The site on FliE, a flagellar hook-basal body protein from Thermodesulfobium, is a long helical surface of leucines, isoleucines and aromatic rings, bordered by charged and polar groups. A binder has to cover the greasy parts closely without burying polar groups that then lack partners. Wherever this text speaks of a structure or an effect on binding, it means one that was computed and never measured.

Target sequence: MKPIEPINSNLNPISLSNQAKPTSSFKDALLDFLGNVNTSLKEGDHAAEQLAAGQIDLPTALIKQEDAVLSMQLLMSVRNELIGAYQDLSRIIT

The starting design, a three-helix minibinder of 91 residues: SEEAAEILGDFREAFLELLERLRPIVERRARGGRAAEALRNLYEAMLEDAPEDFEEIREESGDDPEAAVAALKDFFERTLDVFEEFVEARR

Each mutant is built on the best design so far and compared with it. All mutations are in the binder.

## Mutant 1: L42F, D49E, K73L

With L42F, D49E and K73L together, predicted binding is far weaker, and the set is dropped. No reliable complex emerges, so there are no new contacts to inspect. Binder Leu42, on helix 2, had nestled among target Phe26, Ala29, Leu30 and Phe33. A phenyl ring may be too bulky there, but any of the mutations could be responsible.

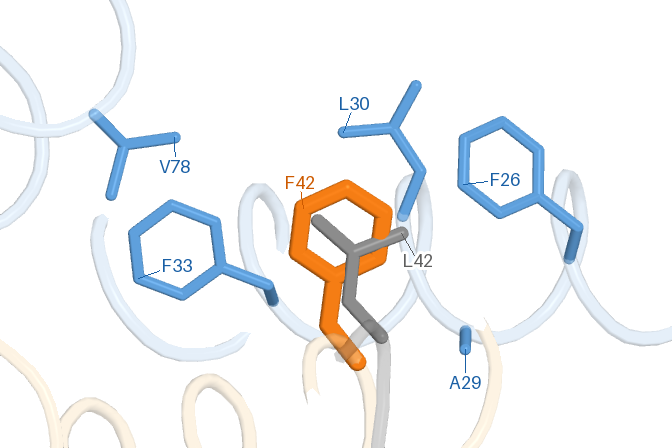
L42F near target Phe26, Ala29, Leu30 and Phe33, with the old side chain gray, the new one orange and target residues blue. Each close-up shows one of several predicted models, with close polar atoms joined by dashes; the text follows the consensus of the predictions, so the two can differ.

## Mutant 2: V69K

V69K is superior by the score and becomes the best design so far. On helix 3, both valine and lysine touch target Ile93, near the target's C-terminus. Lysine can plausibly lay its methylenes against isoleucine while keeping its charge in water. Contacts elsewhere are both gained and lost, leaving the cause uncertain.

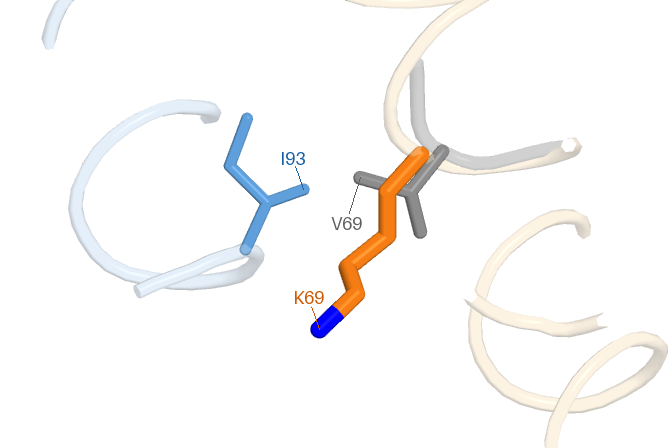
V69K beside target Ile93, with the old binder laid onto the new pose.

## Mutant 3: I25L, L80N, F83Q

The combination I25L, L80N and F83Q is predicted to destabilize the complex greatly and is discarded. On binder helix 3, Leu80 had covered target Leu82, Ile83 and Tyr86, while Phe83 reached target Leu30, Leu34, Leu75, Val78, Arg79 and Leu82. The replacement amides only graze the target. The binder shifts, and its residue 25 moves from target Ser77 to Leu74. Putting polar groups against so much hydrocarbon is a likely cost.

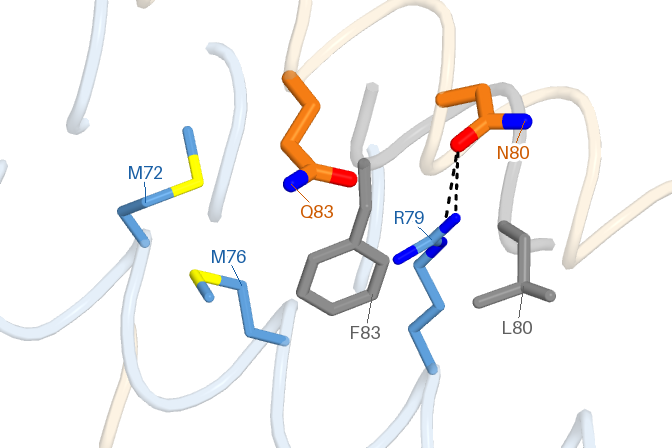
F83Q and L80N near target Met72, Met76 and Arg79, with the old binder laid onto the new pose.

## Mutant 4: E84D

E84D leaves predicted binding essentially unchanged, so glutamate stays. Aspartate is a methylene shorter but keeps the salt bridge from helix 3 to target Arg79, suggesting that either length can deliver the charge.

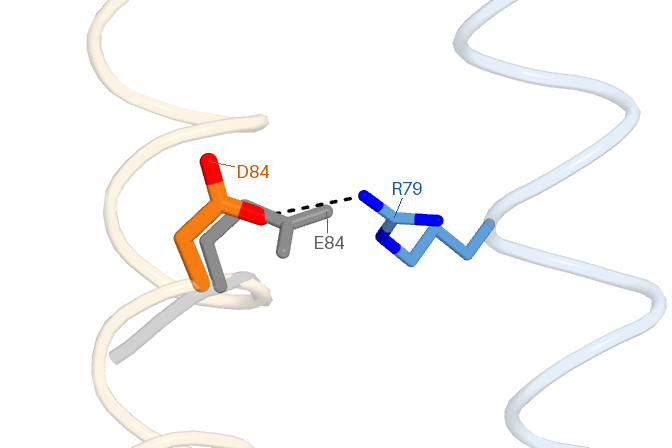
E84D beside target Arg79.

## Mutant 5: F11M, R21K, A38G

Introducing F11M, R21K and A38G makes predicted binding much weaker, and none is kept. Binder Arg21, on helix 1, had formed salt bridges with target Glu81 and Asp88; lysine still touches Glu81 but forms neither bridge. Binder Gly38 lacks the methyl that met target Phe33 and Asn36, and glycine also tends to loosen helices. Binder Met11 retains the contact with target Leu89. The lost bridges and lost methyl are both plausible causes.

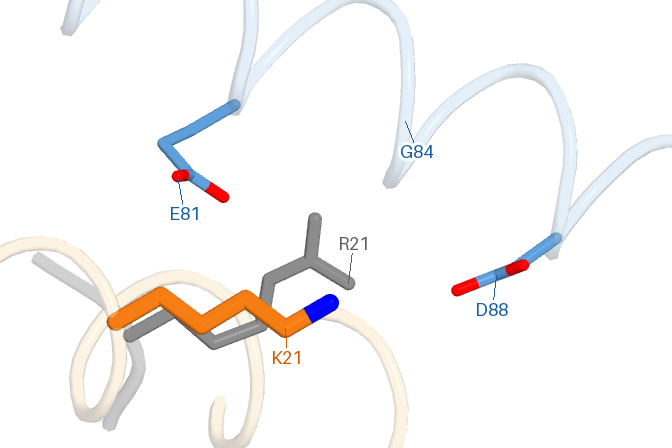
R21K near target Glu81 and Asp88.

## Mutant 6: M46L

M46L is inferior by the score, so methionine remains. Both side chains reach from helix 2 to target Phe26, although binder Thr79 loses touch with target Leu82 in the mutant. Flexible, unbranched methionine may fit the aromatic ring better than leucine does.

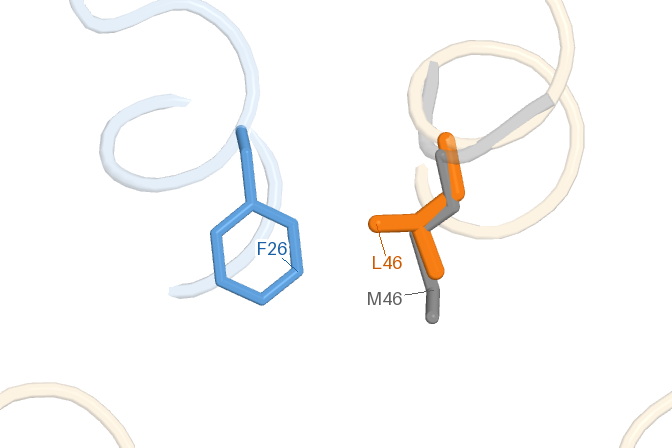
M46L beside target Phe26.

## Mutant 7: K69L, E88D, A89G

Together, K69L, E88D and A89G are predicted to destabilize the complex and are set aside. Binder Leu69 touches target Ile93 just as lysine did, while binder positions 88 and 89 make no lasting contact before or after. The contacts explain little. The result agrees with a preference for lysine at 69, but glycine might also weaken helix 3.

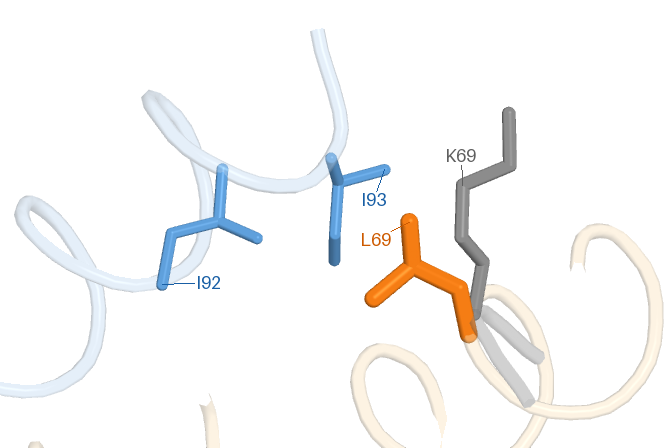
K69L near target Ile92 and Ile93.

## Mutant 8: R29A, R34V, F83A

For R29A, R34V and F83A, predicted binding is weaker, and the best design so far stands. Every side chain shrinks. Binder residue 29 loses target Leu70, residue 34 loses its salt bridge to target Glu43, and Ala83 merely brushes target Leu30 and Leu82 where the ring had made broad contact. The penalty cannot be assigned to one loss.

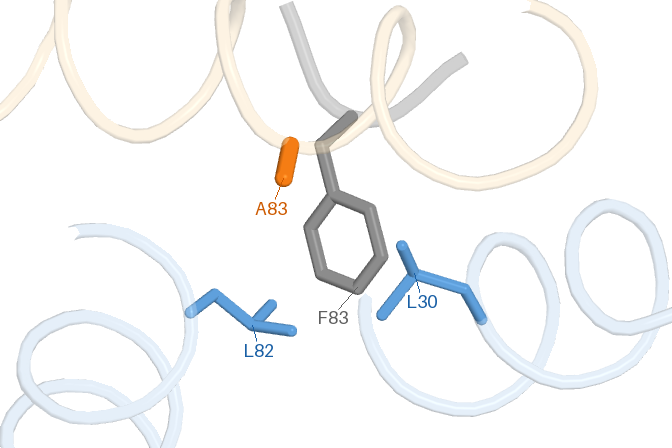
F83A near target Leu30 and Leu82, with the old binder laid onto the new pose.

## Mutant 9: E6R, T79L, V82S

A mutant carrying E6R, T79L and V82S is predicted to stabilize the complex, and all three are carried forward. On helix 3, binder Leu79 keeps threonine's contacts with target Phe26 and Leu82 and adds Leu30. Binder residue 82 is marginal to the interface either way, and residue 6 makes no persistent contact. Exchanging a hydroxyl for more hydrocarbon in a greasy patch is an appealing explanation, though T79L is not tested alone.

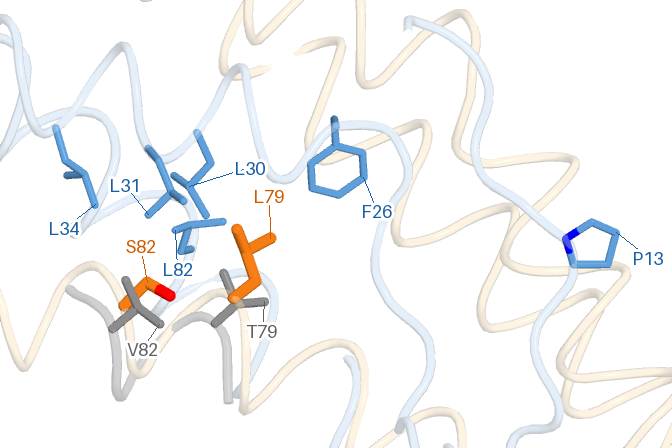
T79L and V82S near target Phe26, Leu30, Leu34 and Leu82.

## Mutant 10: R21L, I25L, E56M

R21L, I25L and E56M give a design that is far inferior by the score and is not retained. Binder Leu21 still lies against target Glu81 but cannot make arginine's salt bridge to target Asp88, and binder Glu17 now sits close to that like charge. Binder residue 25 keeps target Ser77, and residue 56 stays off the interface. As in mutant 5, this acidic stretch appears to favor arginine, although other mutations again cloud the comparison.

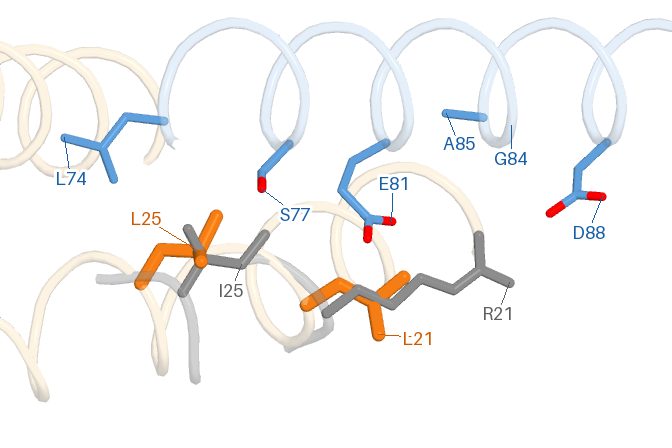
R21L and I25L near target Ser77, Glu81 and Asp88.

## Mutant 11: I25R, A38V, L42R

With I25R, A38V and L42R, predicted binding is much weaker, and the mutant is abandoned. No dependable arrangement of the chains is found. Binder Arg42 would bring charge into the hydrophobic patch around target Phe26, Leu30 and Phe33, while Val38 might crowd target Phe33 and Asn36. The effect of binder Arg25, whose predecessor met target Ser77, is unknown.

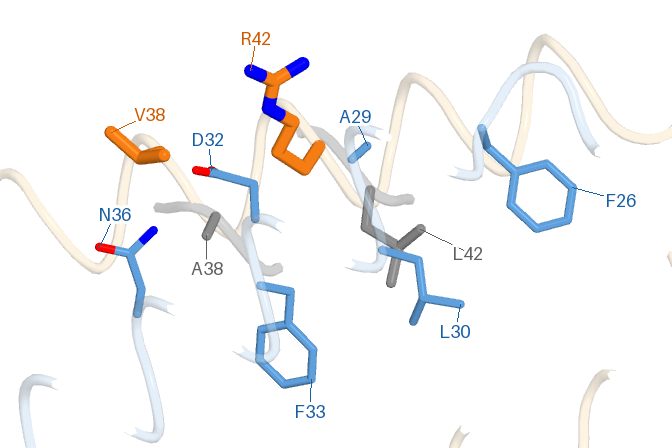
L42R and A38V near target Phe26, Leu30, Phe33 and Asn36, with the mutant laid onto the earlier design's pose.

## Mutant 12: D49E

D49E alone makes predicted binding stronger and joins the best design so far. On helix 2, aspartate had hydrogen-bonded to target Ser25. Glutamate still touches that serine but also reaches target Phe26 and hydrogen-bonds to its backbone. The extra methylene probably lets the carboxylate reach an exposed amide at the start of the target helix. This suggests that mutant 1 suffered from its other mutations.

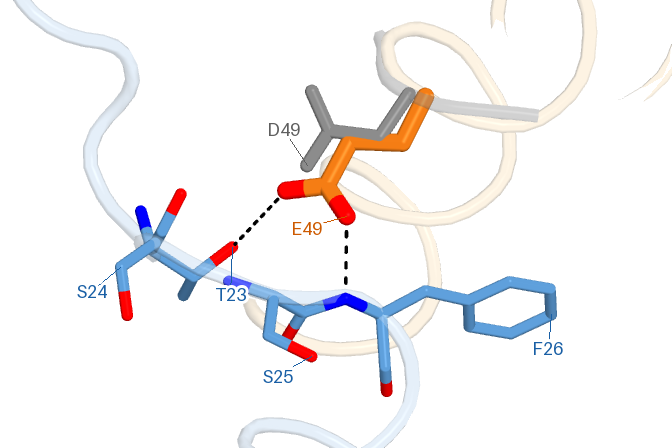
D49E beside target Ser25 and Phe26.

## Mutant 13: L22Q, A36I, F83M

The set L22Q, A36I and F83M is predicted to destabilize the complex severely and is rejected. Binder Gln22 gains a hydrogen bond to target Glu81 but loses target Val78, and nearby binder Leu18 loses target Glu81 and Leu82. Binder Met83 gives up target Phe33 and Leu34, while Ile36 settles against target Leu70 and Leu74. New contacts thus guarantee nothing; loosened packing along helix 1 may outweigh them.

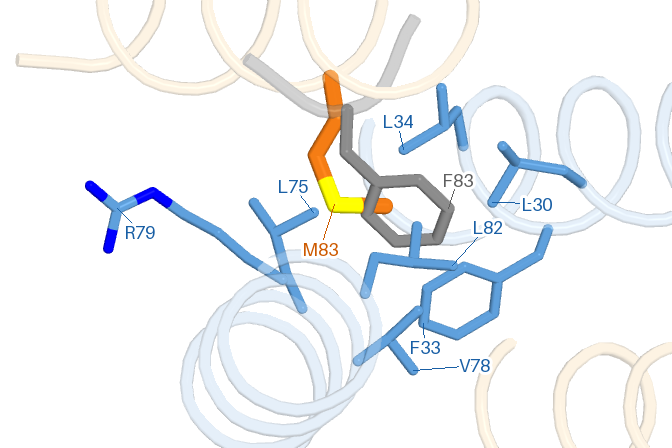
F83M among target Leu30, Phe33, Leu34, Leu75, Val78 and Leu82.

## Mutant 14: E17G, L39F, F83V

Combining E17G, L39F and F83V is superior by the score, and all three are adopted. Binder Val83 keeps only target Arg79 and Leu82 from the ring's wide reach. Meanwhile binder Phe39, on helix 2, holds target Phe33 and Val78 and adds Leu74, so one ring may compensate for the other. Binder residue 17 has no stable contact, but removing its acid might help binder Arg21, which regains its bridge to target Glu81. No mutation is isolated, yet phenylalanine at 83 is evidently dispensable in this setting.

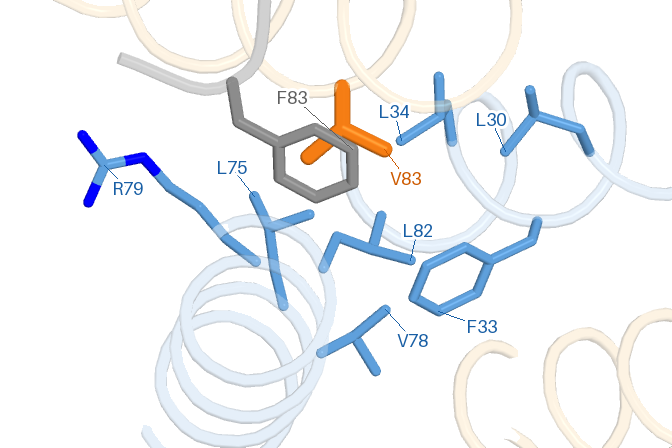
F83V near target Arg79 and Leu82, with Leu30, Phe33 and Leu75 among the neighbors drawn.

## Mutant 15: K73L

K73L makes predicted binding far weaker, so lysine is kept. On helix 3, lysine had rested against target Ile93; leucine contacts target Tyr86 and Leu89 instead. Binder Leu18 and Val83 both lose target Leu82, and binder Arg90 loses its hydrogen bond to target Asn38. The branched side chain may disturb how the helices seat. This mutation could also have contributed to mutant 1's result.

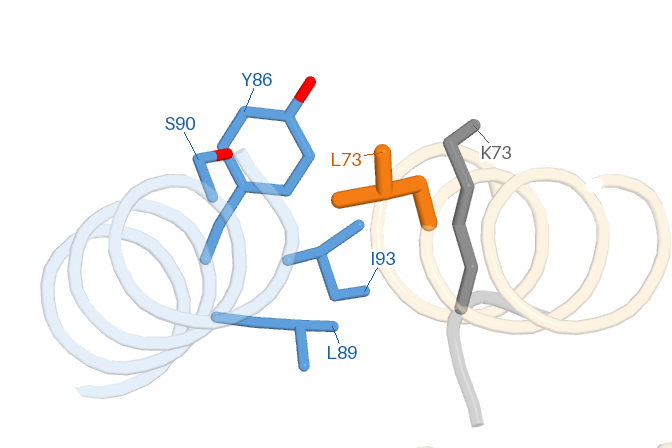
K73L near target Tyr86, Leu89 and Ile93.

## Mutant 16: F86V

F86V is far inferior by the score and goes no further. Late in helix 3, binder Phe86 had spanned target Leu34, Val37, Asn38 and Leu75. Valine reaches only the leucines, and the hydrogen bond from binder Arg90 to target Asn38 disappears. This spot seems to need the ring's reach.

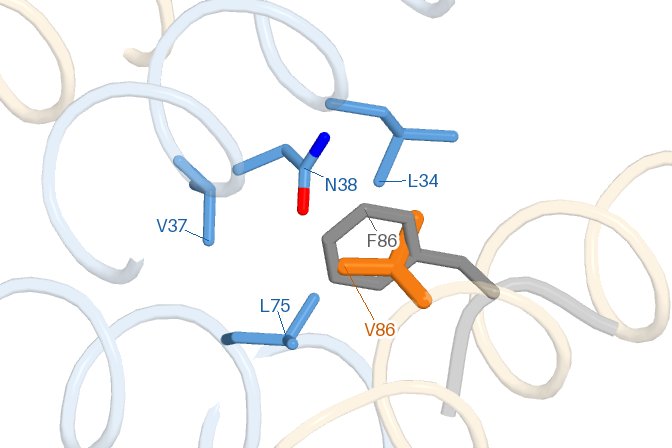
F86V among target Leu34, Val37, Asn38 and Leu75.

## Mutant 17: E2P, K73L, L80I

E2P, K73L and L80I are predicted to destabilize the complex greatly and are left behind. Binder Ile80 adds target Ile83 to its contacts with Leu82 and Tyr86, and residue 2 remains off the interface. Binder Leu73 again forfeits target Ile93, while binder Leu18, Leu79 and Val83 lose target Leu82. Given mutant 15, K73L could account for the decline by itself.

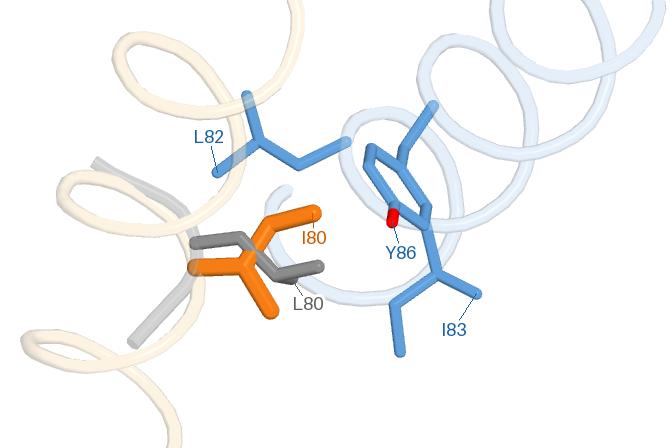
L80I near target Leu82, Ile83 and Tyr86.

## What the target asks of a binder

The best design overall is mutant 14, which carries E6R, E17G, L39F, D49E, V69K, T79L, V82S and F83V. Its predicted binding is far stronger than the starting design's, and its modelled interface is confident.

Final sequence: SEEAARILGDFREAFLGLLERLRPIVERRARGGRAAEAFRNLYEAMLEEAPEDFEEIREESGDDPEAAKAALKDFFERLLDSVEEFVEARR

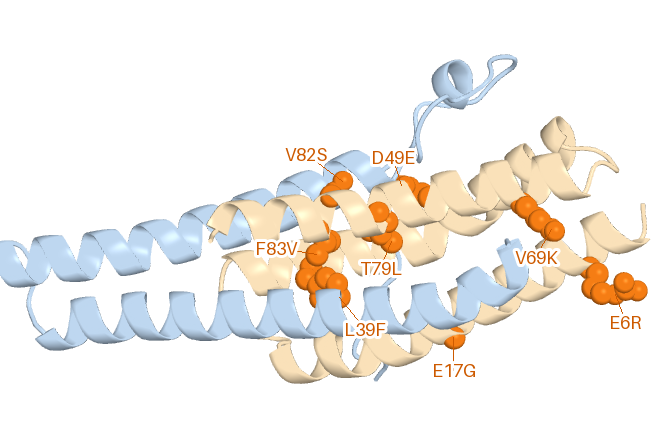
The final complex, with the target pale blue, the binder pale orange and side chains that differ from the start as orange spheres.

The predictions favor a closely fitted hydrophobic center. Binder Phe39, Leu42, Met46 and Leu79 cover the target patch around Phe26, Leu30 and Phe33, while binder Leu18, Phe76 and Leu80 surround target Leu82. Single mutations support methionine over leucine at binder position 46 and a large ring at 86. Binder position 83 accepts valine, at least in a design with Phe39.

At the edges, the predictions favor long, charged side chains on the binder: Glu49 for the backbone of target Phe26, Lys69 and Lys73 beside target Ile93, and an acid of either length at 84 for target Arg79. Less certainly, they favor binder Arg21 facing target Glu81 and Asp88.

The clearest changes to avoid in the binder are leucine at 73 and shrinking Phe86 to valine. Combined mutants also argue against bulk or charge at 42, replacing Ala38, and polar amides at 22, 80 or 83, although none of these is tested alone.